Design review of a nanobody against an archaeal protein-L-isoaspartate O-methyltransferase

The starting design was a 112-residue nanobody modelled against a patch of helix, strand and loop on the protein-L-isoaspartate O-methyltransferase of a Candidatus Aenigmatarchaeota archaeon. All structures and binding effects described here came from computation, not measurement.

Target sequence: MTSGNPEKERLIKNLMDQGYLRTKKVISVFGKIPREEFVMESDRAFAYADYPLSILSGQTISAPHMVAIMTELLEPETKDKVLEIGAGSGYQAAILSKLVKKIYSIEVDPELVSFARSNLSKASVKNVEVIMGDGSKGYEKAKPYDKILVTCATPEIFDSWISQLKMNGILLAPVGGGFYQELMKIRKTKKGLEKKNHGGCAFVPLRT

Starting binder: EVQLVESGGGLVQAGGSLRLSCVASGIPLPRAILAWYRQPPGNERDWVATILGRNTEYADSVKGRFTVSRDNAKNTLYLQMNSLEPEDTATYYCWDFNHDIWGQGTLVTVSS

Numbering is sequential along each chain and follows no antibody scheme. In the binder's CDR3, Phe97 lay against target Ile157, Ile186, Leu193 and Lys195, and Asn98 hydrogen-bonded to the Ile157 backbone. Ile33 of CDR1 and Leu52 and Gly53 of CDR2 gathered around target Asp159. Binder Glu57 formed a salt bridge with target Lys188, while framework Trp47 rested on the target loop from Lys190 to Gly192.

Each mutant was made by swapping binder residues in the parent, the best design up to that point. Swaps were carried forward only when the mutant was predicted to improve on it.

Ile33Phe + Leu52Glu + Asp100Thr changed residues that had touched target Ile157 and Asp159 (Ile33), Asp159, Ile162 and Ser163 (Leu52), and, faintly, Lys195 (Asp100). Taken as a whole, this mutant was predicted to bind far less tightly than the parent. It had no reliable pose. A glutamate beside target Asp159 may have been repelled, and phenylalanine may have been too bulky.

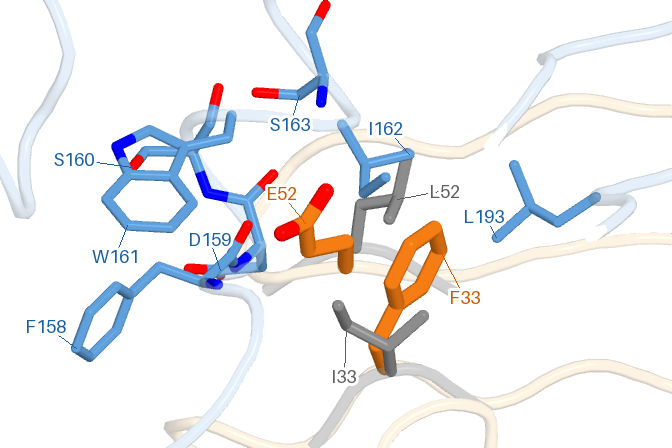
Ile33Phe and Leu52Glu are overlaid on the parent's pose near target Asp159, Ile162 and Ser163, with old side chains gray, new ones orange and target residues blue. Only one of the repeated predictions is pictured each time, with dashes for its possible hydrogen bonds; a bond that most other predictions lack is treated as absent in the text.

Arg31Leu + Ile33Val replaced an arginine with no lasting contact and shortened the isoleucine on target Ile157 and Asp159. Computed binding was sharply down against the parent, and the binder could not be placed with confidence. Valine may have left a packing gap, though the lost positive charge could also have mattered.

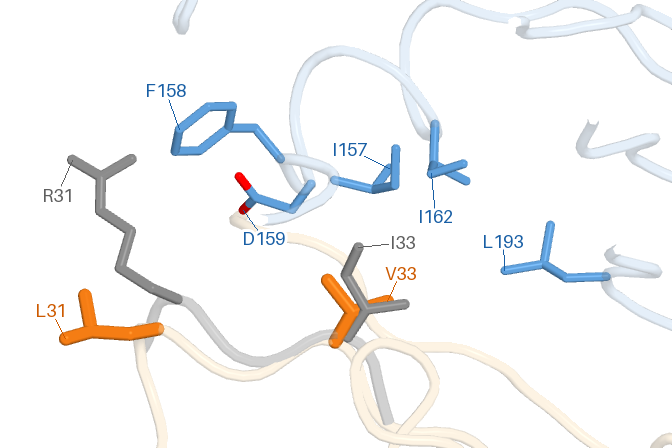
Arg31Leu and Ile33Val are overlaid on the parent's pose near target Ile157 and Asp159.

Ile33Phe + Gly53His + Phe97Met altered the same isoleucine, the glycine whose backbone bonded to target Asp159, and the ring on the target's hydrophobic patch. These swaps greatly weakened predicted affinity. No dependable pose emerged. Crowding around Asp159 and loss of the flat aromatic surface were both plausible causes.

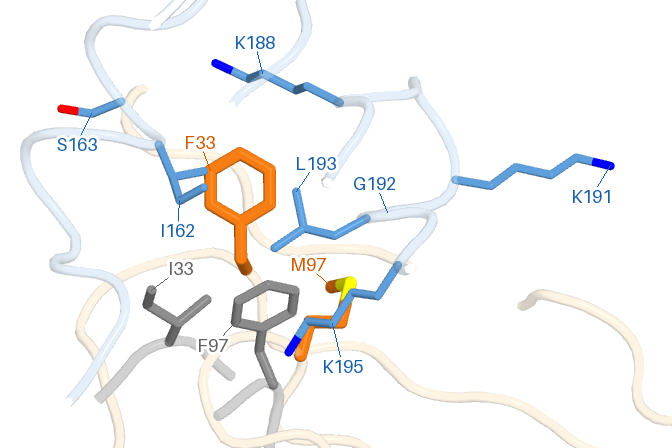
Phe97Met and Ile33Phe are shown with target Ile162, Leu193 and Lys195.

Glu57Thr + Asp100Leu removed two acids, one paired with target Lys188 and one grazing Lys195. Carrying both swaps, the binder was expected to bind much worse than the parent. Its placement became uncertain, perhaps because neither neutral side chain could complement the lysines' positive charge.

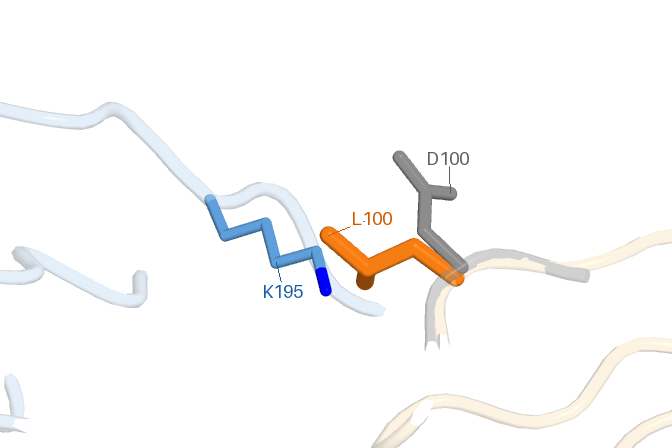
Asp100Leu is overlaid on the parent's pose beside target Lys195.

Leu52Trp + Gly53Val + Asn98Gln enlarged both CDR2 residues at target Asp159 and the asparagine lying on target Glu156 and Ile157. Per the model, this probably lowered affinity a great deal. No clear pose remained. CDR2 may have lacked room against the helix, and glutamine's extra carbon may have misplaced the hydrogen-bonding amide.

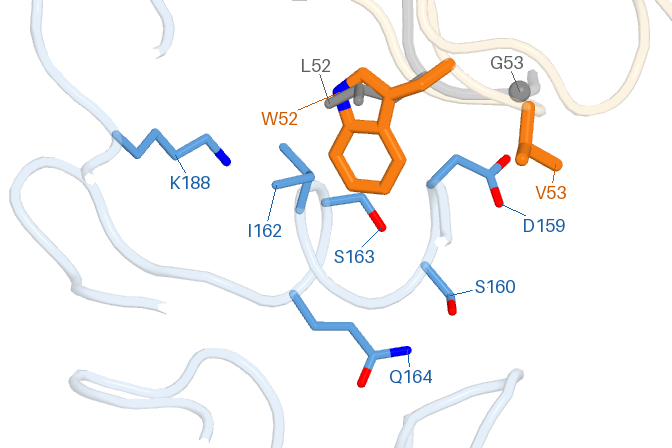
Leu52Trp and Gly53Val are overlaid on the parent's pose near target Asp159, Ile162 and Ser163.

Leu52Ala + Gly53Ala + Asn55Thr changed the leucine on target Asp159, Ile162 and Ser163, the glycine bonded to Asp159, and an asparagine without a regular partner. The mutant was predicted to bind more tightly than the parent, and it became the new parent. Ala52 still met target Asp159 and Ile162, while Ala53 leaned on Asp159 without the backbone hydrogen bond. Thr55 reached target Ser163, and the unchanged Ile33 gained target Ile162. Trimming the leucine may have let the loops settle closer to the helix, although this mutant could not separate the three swaps.

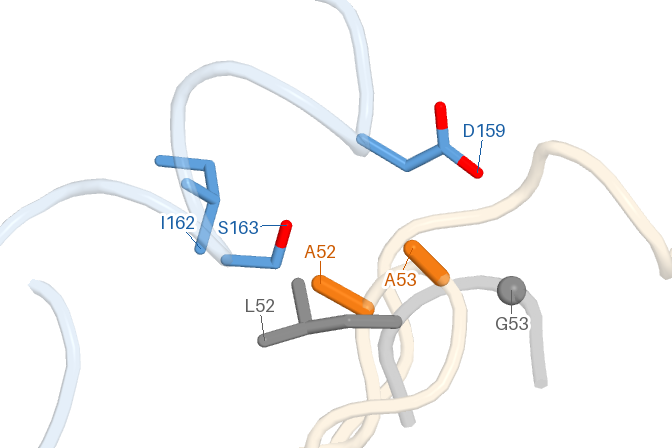
Leu52Ala and Gly53Ala are shown with target Asp159, Ile162 and Ser163.

Glu57Ser + Phe97Trp replaced the partner of target Lys188 and enlarged the ring on target Ile157, Ile186, Leu193 and Lys195. Modelled binding fell far below the parent's, with no trustworthy pose. Serine could not form the salt bridge, and tryptophan may have overfilled the patch.

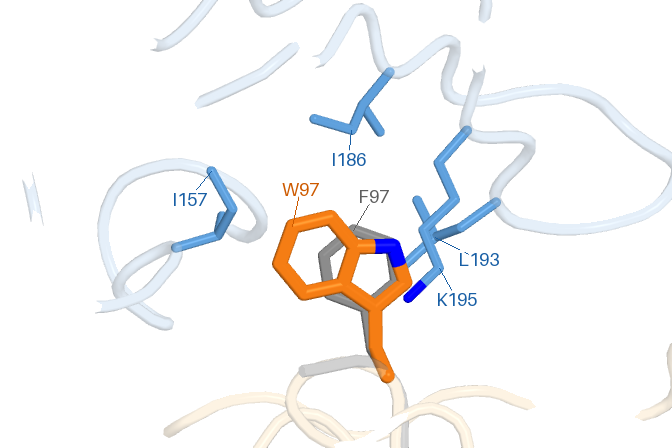
Phe97Trp is overlaid on the parent's pose among target Ile157, Ile186, Leu193 and Lys195.

Trp95Phe + Asn98Thr changed a tryptophan that brushed target Leu193 and Lys195 and the asparagine bonded to target Ile157. The pair weakened computed affinity severely and left the pose unresolved. Threonine may have been too short for that hydrogen bond, or the tryptophan may have supported the shape of CDR3.

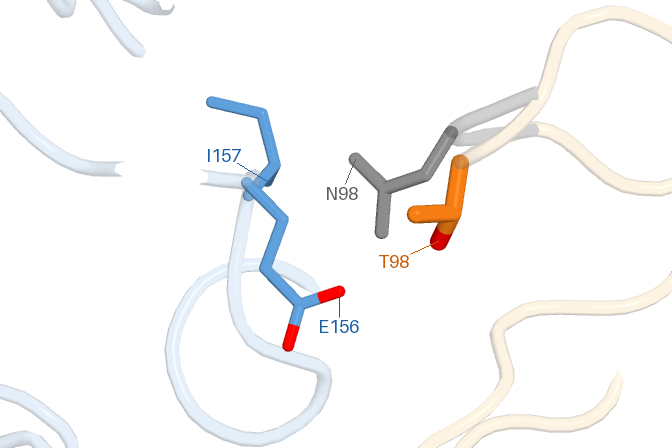
Asn98Thr is overlaid on the parent's pose beside target Glu156 and Ile157.

Ala52Leu + Ala53Gly + Phe97Leu returned the two alanines at target Asp159 to their starting identities and replaced the ring on the hydrophobic patch. With these swaps, the binder was predicted to bind much worse than the parent. The pose shifted, and Leu97 missed target Leu193. Gly53 regained its hydrogen bond, but binder Ile33, Thr55 and Glu57 lost their packing against target Ile162, Ser163 and Lys188, respectively. Either loop's changes could have loosened the fit.

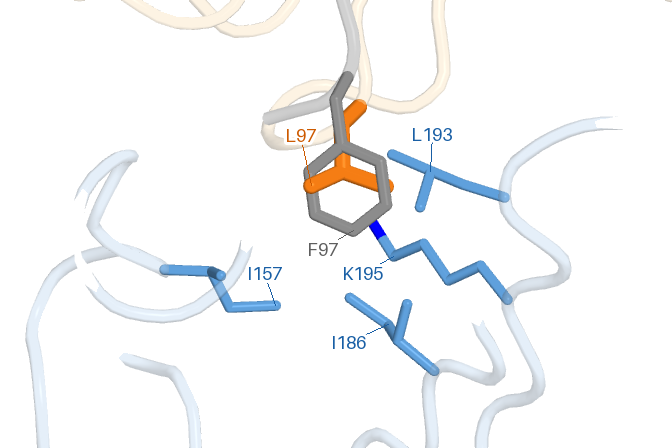
Phe97Leu is shown with target Ile157, Ile186, Leu193 and Lys195.

Ile33Val + Phe97Glu + Asn98Gly changed all three residues lying against target Ile157. According to the model, affinity probably dropped steeply. The binder found no convincing position. A charge on the hydrophobic patch was likely costly, as were the missing amide and the shorter side chain at 33.

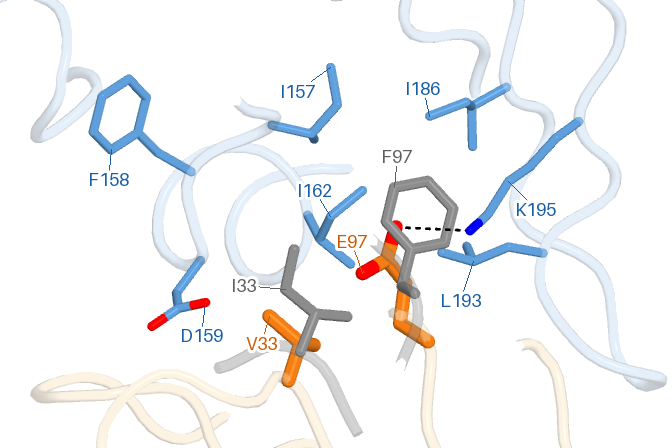
Phe97Glu and Ile33Val are shown with target Ile157, Asp159, Ile186 and Leu193.

Ala53Leu + Asn98Arg lengthened the alanine on target Asp159 and the asparagine bonded to target Ile157. This mutant was expected to hold the target far less tightly than the parent. Its pose was uncertain. Arginine might seem suited to the nearby target Glu156, but fit at one or both positions probably mattered more than charge.

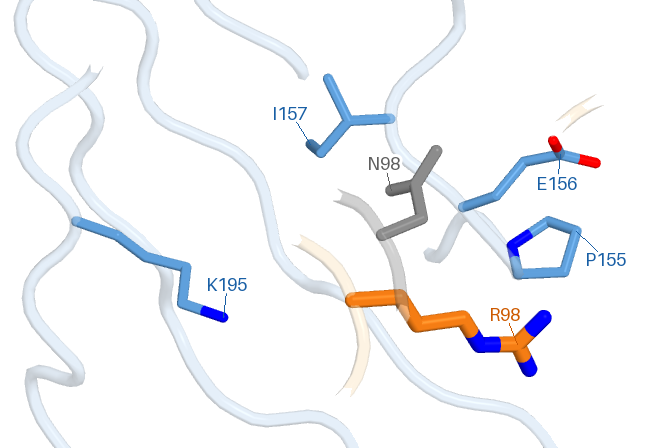
Asn98Arg is shown with target Glu156, Ile157 and Lys195.

Ile33Leu + Phe97Leu + Asp100Gly replaced the isoleucine on target Ile157, Asp159 and Ile162, the ring on the hydrophobic patch, and the acid near target Lys195. Predicted binding was far down on the parent, and no firm pose was found. Both leucines preserved hydrophobicity, so shape may have mattered, though glycine could also have loosened CDR3.

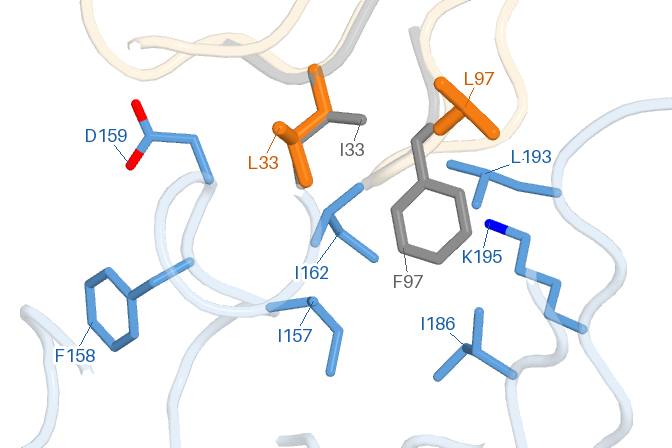
Ile33Leu and Phe97Leu are overlaid on the parent's pose near target Ile157, Ile162 and Leu193.

Pro30Ser + Arg54Lys changed a proline that skimmed target Asp159 and an arginine with no persistent contact. The swaps improved predicted affinity, and this mutant became the parent. Neither new residue gained a contact, but binder Thr55 now hydrogen-bonded to target Ser163. The benefit may have come from a small adjustment of the loops, since the swapped residues' own contacts did not explain it.

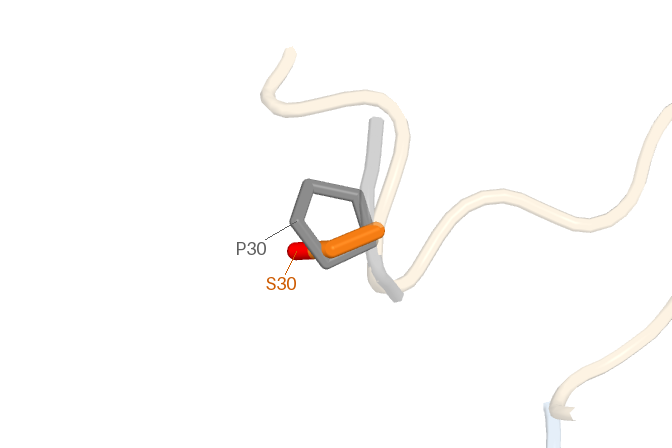
Pro30Ser is shown with no target residue close enough to draw.

Ala52Leu + Ala53Gly reverted only the two alanines, which together touched target Asp159 and Ile162. Carrying this pair, the binder was computed to bind far worse than the parent. Leu52 again reached target Ser163 and Gly53 bonded to Asp159, but Thr55 lost both its packing and its hydrogen bond with Ser163, and Ile33 lost target Ile162. This isolated the value of the alanines as a pair. Leucine probably took up space that its neighbours used to better effect.

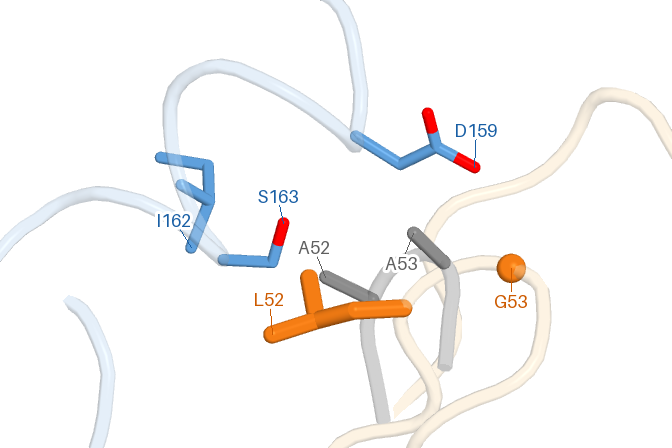
Ala52Leu and Ala53Gly are shown with target Asp159, Ile162 and Ser163.

Ala53Asp + Thr55Phe + Asp100Glu changed residues lying on target Asp159, bonding to Ser163 and just reaching Lys195, respectively. Per the model, the swaps probably cut affinity heavily. The pose was unreliable. Asp53 would have faced another acid, and phenylalanine had no hydroxyl to offer target Ser163.

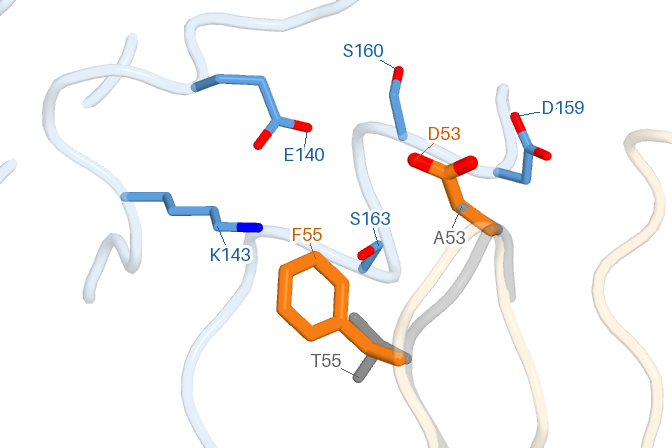
Thr55Phe and Ala53Asp are overlaid on the parent's pose near target Asp159, Ser160 and Ser163.

Thr50Gly + Asp100Asn altered residues in only marginal contact with target Leu193 and Lys195, respectively. The mutant was predicted to bind much less tightly than the parent and lacked a well-defined pose. Such light contacts did not explain the loss, though a more flexible CDR2 or the missing charge might have contributed.

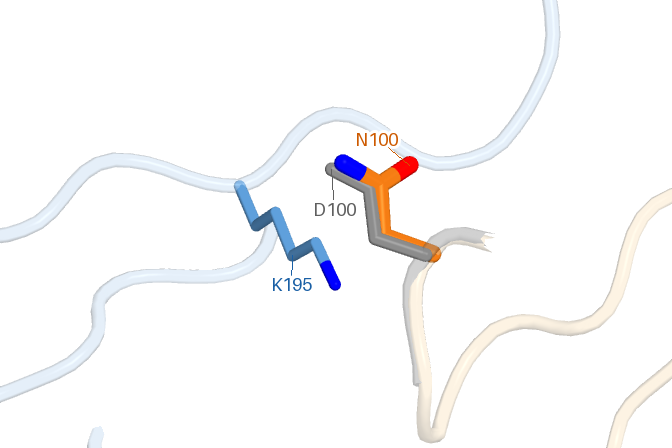
Asp100Asn is overlaid on the parent's pose beside target Lys195.

Arg31Tyr + Ala32Gly + Asn98Glu changed two residues at the fringe of target Asp159 and the asparagine bonded to target Ile157. Computed binding was down steeply against the parent, with no secure placement. Glutamate could not donate a hydrogen bond as the amide could, and target Glu156 may have repelled it. The CDR1 swaps may also have disturbed their loop.

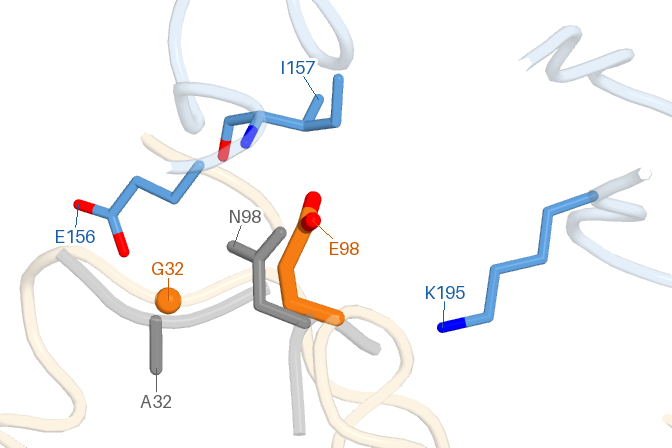
Asn98Glu and Ala32Gly are overlaid on the parent's pose near target Glu156, Ile157 and Lys195.

The best design carried Pro30Ser + Leu52Ala + Gly53Ala + Arg54Lys + Asn55Thr. It was predicted to bind far better than the starting design, and its interface was modelled with confidence.

Final binder: EVQLVESGGGLVQAGGSLRLSCVASGIPLSRAILAWYRQPPGNERDWVATIAAKTTEYADSVKGRFTVSRDNAKNTLYLQMNSLEPEDTATYYCWDFNHDIWGQGTLVTVSS

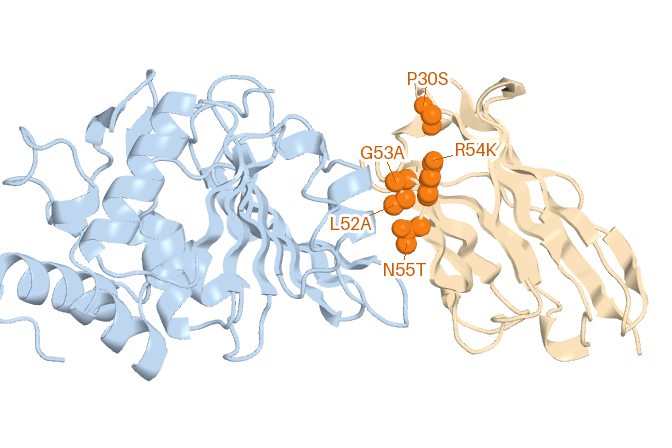
The final complex is shown with the target pale blue, the binder pale orange and the side chains that differ from the start as orange spheres.

The predictions favored a binder with phenylalanine at 97 on the patch formed by target Ile157, Ile186, Leu193 and Lys195, asparagine at 98 bonding to the Ile157 backbone, and isoleucine at 33 spanning Ile157, Asp159 and Ile162. They also favored glutamate at 57 opposite target Lys188. Every mutant that changed one of these fared much worse, although always alongside other swaps, so each preference remains an inference. The same held for binder Asp100 near target Lys195. Binder Trp47 covered the target's Lys190 loop and was never varied.

Against the target helix, the predictions favored small side chains: alanines at binder positions 52 and 53, leaving room for threonine at 55 to hydrogen-bond with target Ser163. They argued against added bulk or negative charge near target Asp159, against removing the acids that face the target's lysines, and against assuming that a similar side chain would serve at binder positions 33, 97 or 98.